How does a protein grip a surface that is greasy and charged at once? Our target, the carrier domain of the reducing polyketide synthase grgA from Penicillium sp., poses that problem. Its largely helical site mixes leucine, isoleucine and tryptophan with glutamate and arginine, so a binder has to cover the nonpolar groups without stranding the polar ones. Every structure and effect on binding here is computed from a predicted interface, not measured.

Here is the target: AECLVILESCFALSLGNLLEIDPEQLDHNMPVANLGIDSLVAIRIREWFLREMGVDMPVLKIMSDTYSMSRMCDDALVEWRRLNKS

And here is our starting nanobody: QVQLVESGGGLVQAGGSLRLSCAASGSTSGINAMGWYRQAPGKQRDFLAVIFAGGATYYADSVKGRFTISRDNAKNTAYLQMNSLKVEDTAVYYCAAYWFAEGAPKYWGQGTQVTVSS

Backbone model:
């Protein structure tokens, strides 16, 4: 829970800067596609997760009209834990 | 295994500044985030700041604007620059690291005391 909250907050800040939106105005439960992102922005989001988490989030999934920031971060943390299993 | 060693704590007057360091050693190649927490006597350990491998940061509201987290990836060291210190910042400050490769829980340092006098 704490790790998810920290990740969501960090991602929201980065996404807000990318889109020039106040991060505090972002609804974490609204699909990211509802912000009007295009494929170039989706690629930038994928690169953020690769760079910051080492987790690959596919562009098509990022652009899904049902895929929220909260779900995206939860999936990334699940995958991060999988990659960290012994 | 990862060992975290905090340093830079001490006594400082209110309004002053202090820079904490956290050096990670051991099998550090899997660390993808480092953070700082603090615990005042009788209170729960509180999140302060985190920095991810690519430099993305996030701060607790209570320290936003006064504290700055940074890291030196070549040295596997995270820093916490603390400015405009207040008496209520008095606490033991802990470094934490996220371990990437082994499925291990977060690693913690032993803590460093910061005391802010009026």
């Amino acid at each position: 829970a704490e790790c998810l909250v920290i990740l969501e907050s960090c991602f929201a800040l980065s996404l807000g800067n990318l889109l020039e939106i106040d991060p505090e105005q972002l609804d974490h439960n609204m699909p990211v596609a509802n912000l009007g992102i295009d494929s170039l922005v989706a690629i930038r989001i994928r690169e953020w997760f690769l760079r910051e988490m080492g987790v690959d989030m596919p562009v098509l999934k990022i652009m899904s009209d049902t895929y929220s920031m909260s779900r995206m971060c939860d999936d990334a943390l699940v995958e991060w834990r999988r990659l960290n299993k012994s | 295994q990862v060992q975290l060693v905090e340093s830079g704590g001490g006594l400082v007057q209110a309004g002053g500044s202090l820079r904490l360091s956290c050096a990670a050693s051991g099998s550090t190649s899997g660390i993808n985030a480092m953070g700082w927490y603090r615990q005042a006597p009788g209170k729960q350990r509180d999140f302060l700041a985190v920095i991810f491998a690519g430099g993305a940061t996030y701060y607790a509201d209570s320290v936003k604007g006064r504290f700055t987290i940074s890291r030196d990836n070549a040295k596997n060291t995270a820093y916490l620059q603390m400015n405009s210190l207040k008496v209520e910042d008095t606490a033991v400050y802990y470094c934490a690291a996220y371990w990437f490769a082994e499925g291990a829980p977060k690693y913690w340092g032993q803590g460093t005391q910061v005391t802010v006098s009026s």

Numbering runs sequentially along each chain, with no antibody scheme. At the outset, the binder's CDR2 loop lays F52 against the target's L7, C10 and E52, and Y58 against S9 and C10. The backbones of binder residues G54, G55 and A56 hydrogen-bond to that same target glutamate, E52. Nearby, the binder's N32 and F100 meet the target's W80, and its F47 and V50 cover I6.

Every swap is in the binder, and we compare each variant with the working design, the best one so far.

## Variant 1: positions 52 and 102

We swap F to V at position 52 and E to Y at position 102, and predicted affinity decreases. No reliable pose emerges. Valine may be too short to cover the target's L7 and C10, while the binder's E102, in CDR3, had no consistent contact to lose. Still, we cannot separate the two swaps.

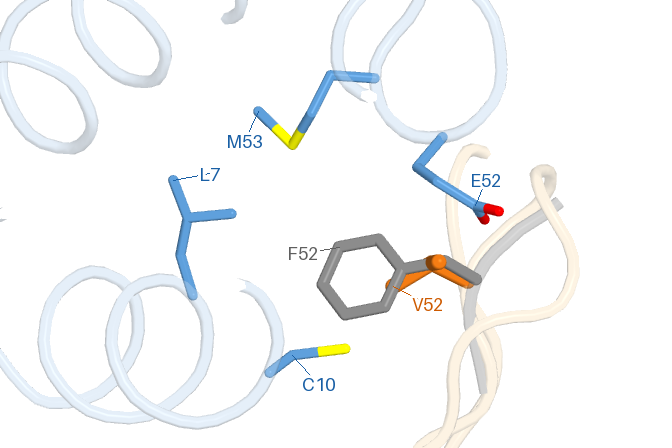
F to V at position 52, overlaid on the earlier pose near target L7, C10 and E52, with the old side chain gray, the new one orange and target residues blue. These views use one predicted model apiece and draw its polar contacts as dashes; the text counts only contacts that most of the models share.

## Variant 2: position 54

With G to L at position 54, the modelled interaction gets much weaker, and the binder cannot be placed with confidence. Glycine allows backbone angles that other residues resist, so leucine may distort the turn that hydrogen-bonds to the target's E52.

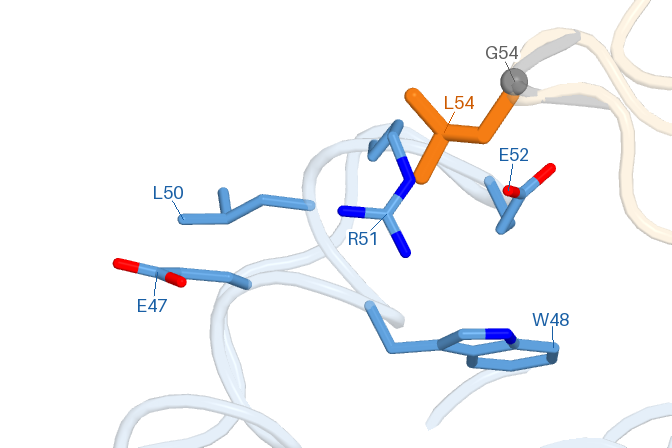
G to L at position 54, overlaid on the earlier pose near target W48, R51 and E52.

## Variant 3: positions 52 and 54

Pairing F to T at position 52 with G to S at position 54 is expected to reduce affinity. The pose is again uncertain. Threonine offers less nonpolar surface to the target's L7 and C10, and serine restricts the turn. Either could be responsible.

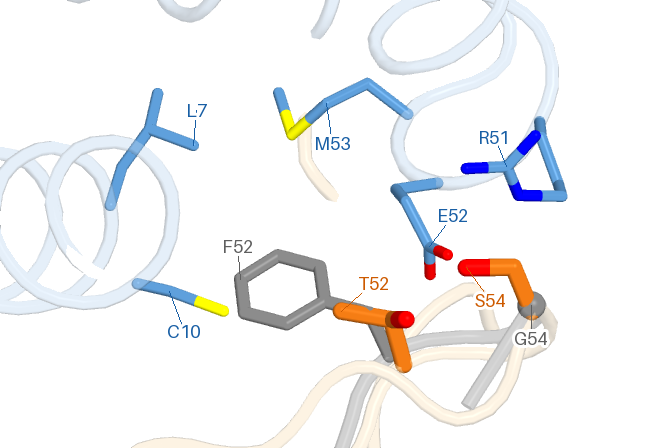
F to T at position 52 and G to S at position 54, overlaid on the earlier pose near target L7, C10 and E52.

## Variant 4: position 52

Now take F to M at position 52. Predicted affinity increases, and this becomes the working design. Methionine keeps the ring's contacts with the target's L7, C10 and E52 and also reaches W48. A flexible nonpolar chain probably follows the groove between these helices better than a rigid ring does.

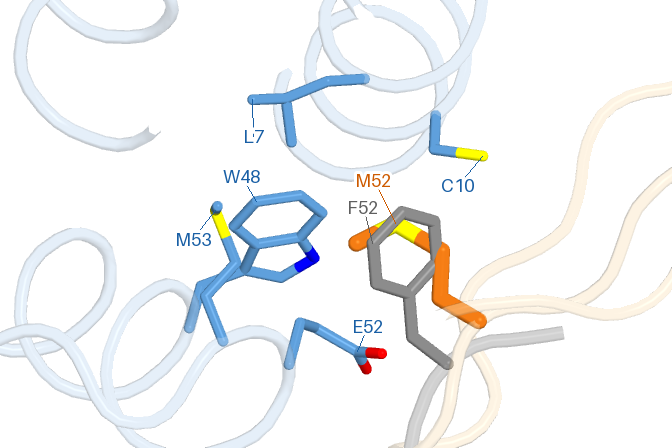
F to M at position 52, with target L7, C10, W48 and E52.

## Variant 5: positions 54, 55 and 58

We combine G to P at position 54, G to N at position 55 and Y to N at position 58. The modelled interaction gets far weaker, with no dependable pose. Both glycines that bond to the target's E52 are gone, as is the ring over S9 and C10. Proline, which has no backbone NH, is a natural suspect, but these swaps come together.

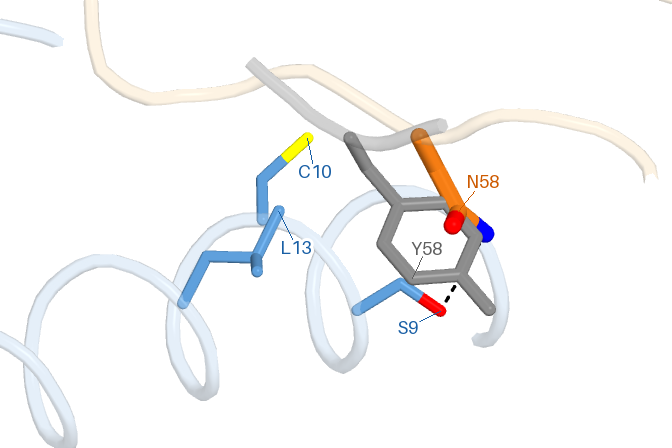
Y to N at position 58, with target S9, C10 and L13.

## Variant 6: position 56

For A to S at position 56, predicted affinity decreases. Serine keeps alanine's contacts with the target's W48 and E52, and its hydroxyl adds hydrogen bonds to both. The contacts alone do not explain the loss. Perhaps those bonds fail to repay the cost of taking a hydroxyl out of water.

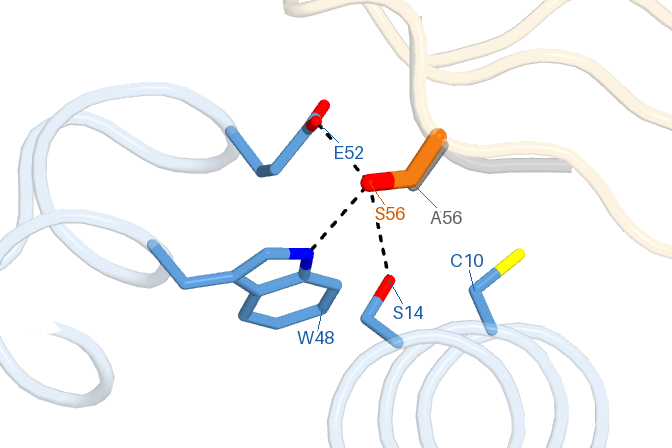
A to S at position 56, with target S14, W48 and E52.

## Variant 7: position 54

Swapping G to Q at position 54 is expected to reduce affinity sharply. Glycine's backbone bonded to the target's E52, and now no clear binding arrangement emerges. A polar side chain fares as poorly as leucine, which suggests that greasiness is not the issue.

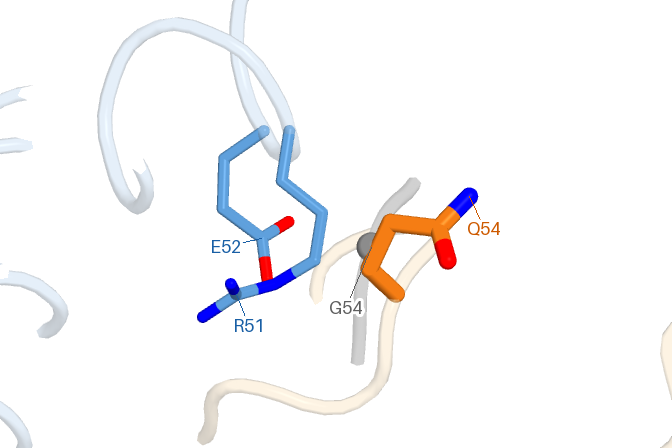
G to Q at position 54, with target R51 and E52.

## Variant 8: position 54

What about G to E at position 54? Predicted affinity decreases steeply, and the pose is unresolved. Glutamate could repel the target's E52, but neutral replacements suffer too, so losing glycine's freedom is the simpler inference.

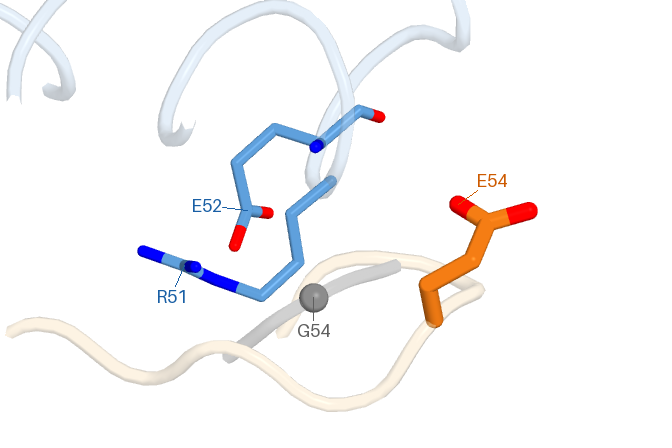
G to E at position 54, with target R51 and E52.

## Variant 9: positions 32, 53 and 101

Next come N to D at position 32, A to I at position 53 and A to G at position 101. The modelled interaction gets stronger, and all three swaps join M52 in the working design.

In CDR1, aspartate rests against the target's W80 as asparagine did. Isoleucine grazes R51 as well as the target's E52. In CDR3, glycine gives up alanine's firmer contact with W80 and only brushes W80 and R81. These small shifts do not tell us which swap matters.

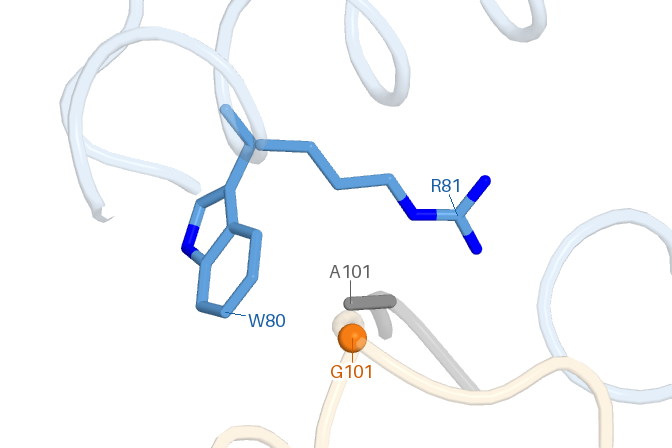
A to G at position 101, with target W80 and R81.

## Variant 10: positions 32 and 56

With D to M at position 32 and A to M at position 56, predicted affinity decreases substantially. The binder's M32 still meets W80. Its M56 keeps the backbone bond to the target's E52 but leaves W48 for C10, L13 and S14. Meanwhile, the binder's Y58 loses C10, and F100 loses its backbone hydrogen bond to R81. Bulk at 56 may shift the whole binder, though the other swap could contribute.

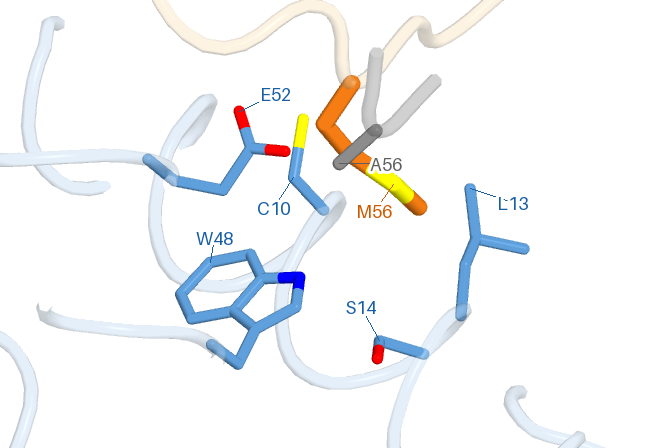
A to M at position 56, with target C10, L13, S14, W48 and E52.

## Variant 11: position 101

We reverse one earlier swap, G to A at position 101, and the modelled interaction gets much weaker. Alanine presses against the target's W80 again, while the binder's W99 loses its contact with that ring. So glycine matters in this design, probably by leaving room for the larger tryptophan to settle.

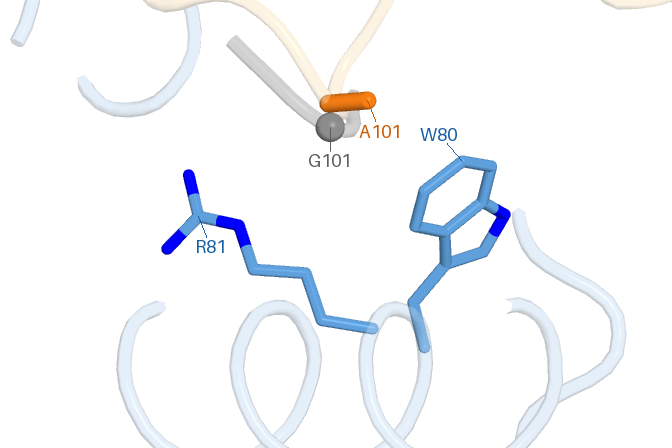
G to A at position 101, with target W80 and R81.

## Variant 12: position 54

The swap G to K at position 54 is expected to reduce affinity. Here the pose survives: lysine keeps the backbone bond to the target's E52 and lies along R51 and E52. Its positive charge may partly offset the cost of replacing glycine, although the working design has also changed since the earlier swaps at this position.

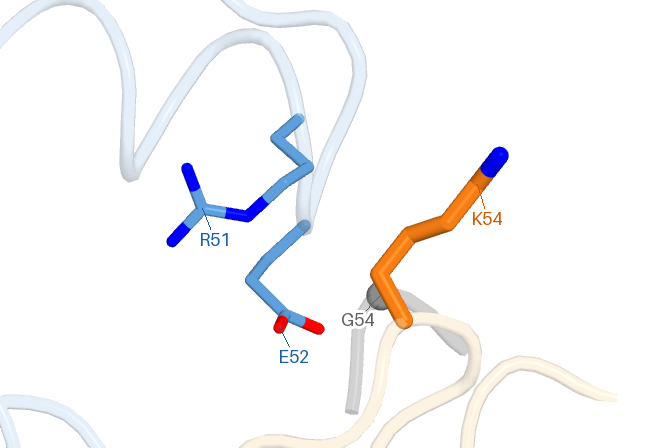
G to K at position 54, with target R51 and E52.

## Variant 13: position 56

After A to T at position 56, predicted affinity decreases markedly. Threonine hydrogen-bonds to the target's W48 and E52 and newly touches C10. But the binder's M52 loses L7, Y58 loses C10, and F100 loses M53. A branched side chain seems to wedge this tight spot open, at the expense of packing elsewhere.

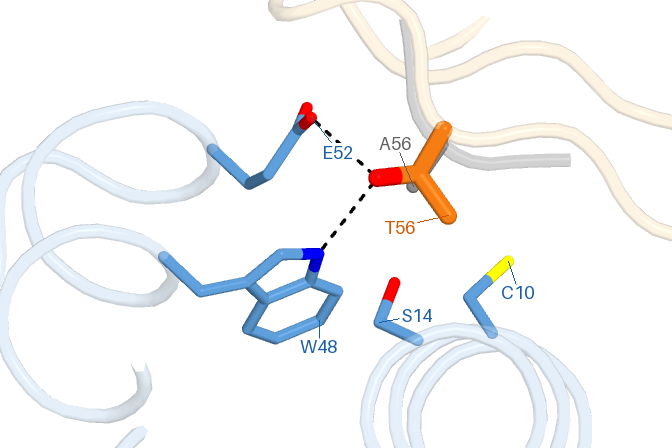
A to T at position 56, with target C10, W48 and E52.

## Variant 14: positions 57 and 104

Take T to V at position 57 together with A to M at position 104. The modelled interaction gets weaker. Both positions stay peripheral, with 57 skimming the target's C10 and L13 and 104 skimming E2 and C3. The added nonpolar surface finds no new partner, and the binder's W99 comes away from W80, for reasons the local contacts do not reveal.

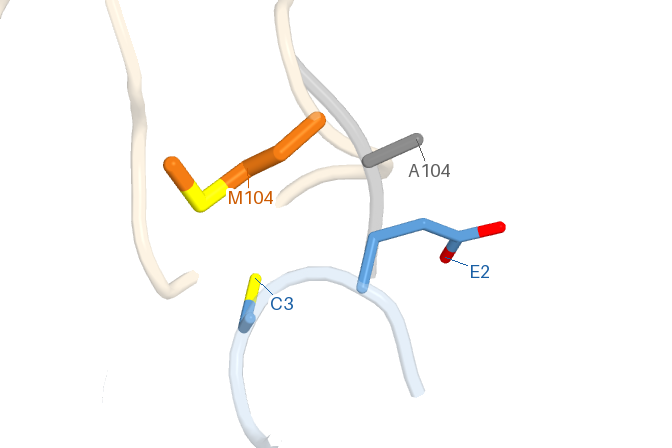
A to M at position 104, with target E2 and C3.

## Variant 15: positions 33 and 58

Combining A to L at position 33 with Y to R at position 58 is expected to reduce affinity greatly. Leucine, in CDR1, makes only glancing contact with the target's I6 and now C3. Arginine hydrogen-bonds to S9 but gives up tyrosine's contact with C10. CDR3 also loosens, as W99 leaves the target's W80 and F100 loses its bond to R81. Either swap might nudge the binder out of position.

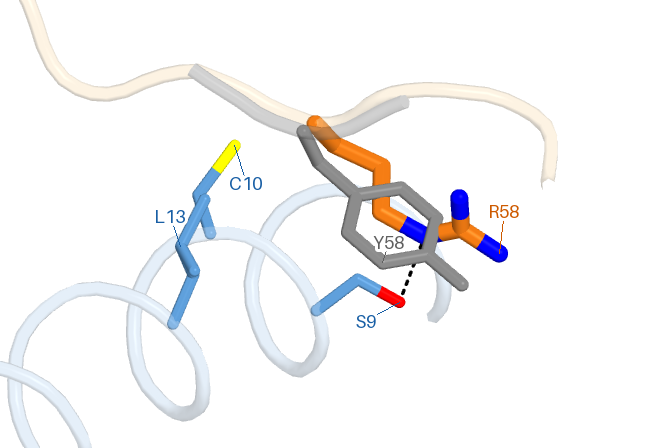
Y to R at position 58, with target S9, C10 and L13.

## Variant 16: position 52

With M to V at position 52, predicted affinity decreases sharply, and no trustworthy pose remains. This time valine is tested alone. Methionine spanned the target's L7, C10, W48 and E52, and a short, branched residue probably cannot fill that space. The earlier valine and threonine variants fit this reading.

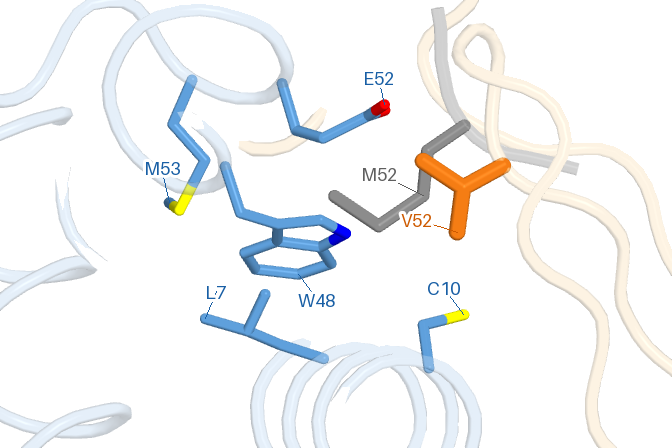
M to V at position 52, with target L7, C10, W48 and E52.

## Variant 17: positions 53, 58 and 105

We swap I to Q at position 53, Y to N at position 58 and P to K at position 105. The modelled interaction gets weaker. Glutamine hydrogen-bonds to the backbone of the target's E52, and asparagine bonds to S9 but lets go of C10. Lysine loses proline's contact with E2.

CDR3 rearranges as well. The binder's Y98 gains contact with the target's E2, F100 with I6, and G101 bonds to R81, while G103 loses its backbone bond to C3. The gains apparently fall short of the losses, and no single swap can be blamed.

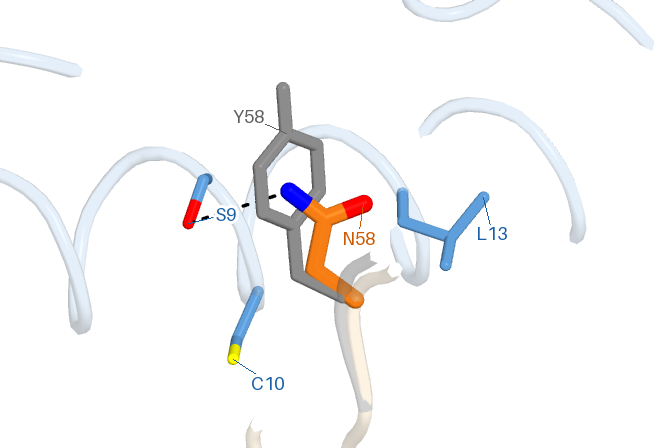
Y to N at position 58, with target S9, C10 and L13.

## Variant 18: positions 32, 54 and 55

Consider D to S at position 32, G to A at position 54 and G to Y at position 55. Predicted affinity decreases heavily, and the binder's placement is uncertain. Aspartate had touched the target's W80, and both glycines had bonded to its E52. A disturbed turn would fit the other results at 54, though none of these swaps is isolated.

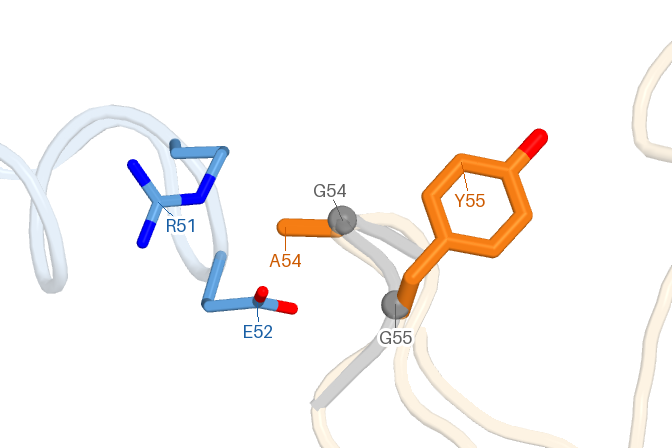
G to A at position 54 and G to Y at position 55, overlaid on the earlier pose near target R51 and E52.

## Variant 19: positions 56 and 58

Together, A to S at position 56 and Y to A at position 58 are expected to enhance affinity, and both enter the working design. Serine again hydrogen-bonds to the target's W48 and E52, and now to S14 as well. Alanine keeps tyrosine's contacts with S9 and C10, and the binder's F47 gains contact with the target's A1.

Recall that serine alone lowered predicted affinity. Removing the bulky ring may let the loop sit where the hydroxyl is better satisfied. But alanine at 58 is never tested alone, and other positions have changed in between, so this remains an inference.

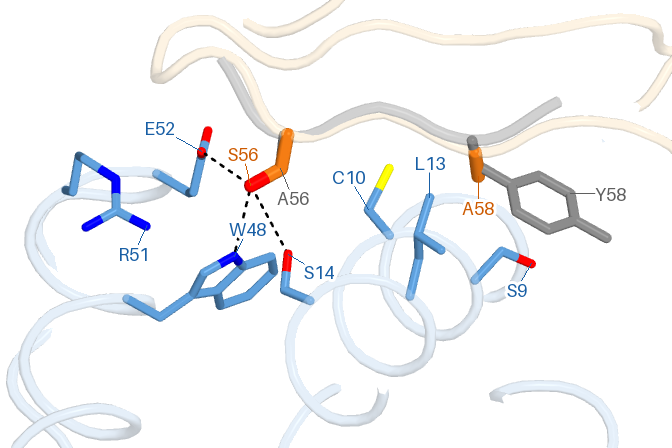
A to S at position 56 and Y to A at position 58, with target S9, C10, S14, W48 and E52.

## The resulting design

That last variant is the best overall, with a confidently modelled interface and much higher predicted affinity than the start. It carries the binder residues D32, M52, I53, S56, A58 and G101.

Here is its sequence: QVQLVESGGGLVQAGGSLRLSCAASGSTSGIDAMGWYRQAPGKQRDFLAVIMIGGSTAYADSVKGRFTISRDNAKNTAYLQMNSLKVEDTAVYYCAAYWFGEGAPKYWGQGTQVTVSS

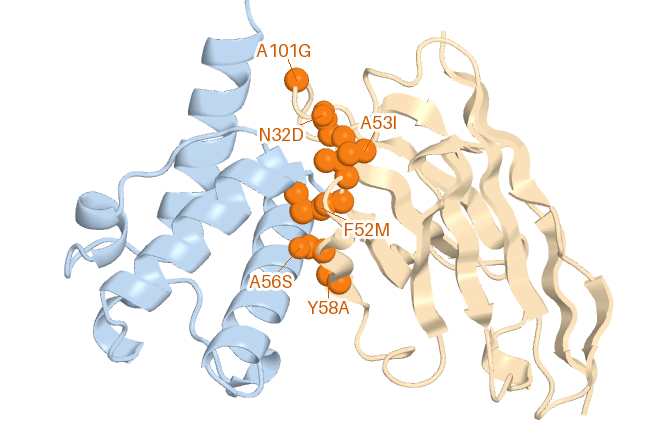
The final complex, with the target pale blue, the binder pale orange and side chains that differ from the start as orange spheres.

So what does this target want? In CDR2, the predictions favor a long, flexible nonpolar side chain at 52, reaching the target's L7, C10 and W48. They favor glycine at 54, and its neighbor G55 is worth keeping because both backbones bond to the target's E52, although 55 is never changed alone. Position 56 should stay small, with serine favored when alanine occupies 58.

In CDR3, the predictions favor glycine at 101, with the binder's aromatic W99 and F100 against the target's W80. The binder's Y98, F47 and V50 cover I6, and its K64 forms a salt bridge with E24. These aromatic and framework contacts belong to the model but are not tested by swaps.

The predictions argue against short, branched residues at 52, any replacement tried at 54, and branching or bulk at 56. Above all, they favor side chains that leave their neighbors' packing intact, since a new hydrogen bond here often comes with a weaker modelled interaction.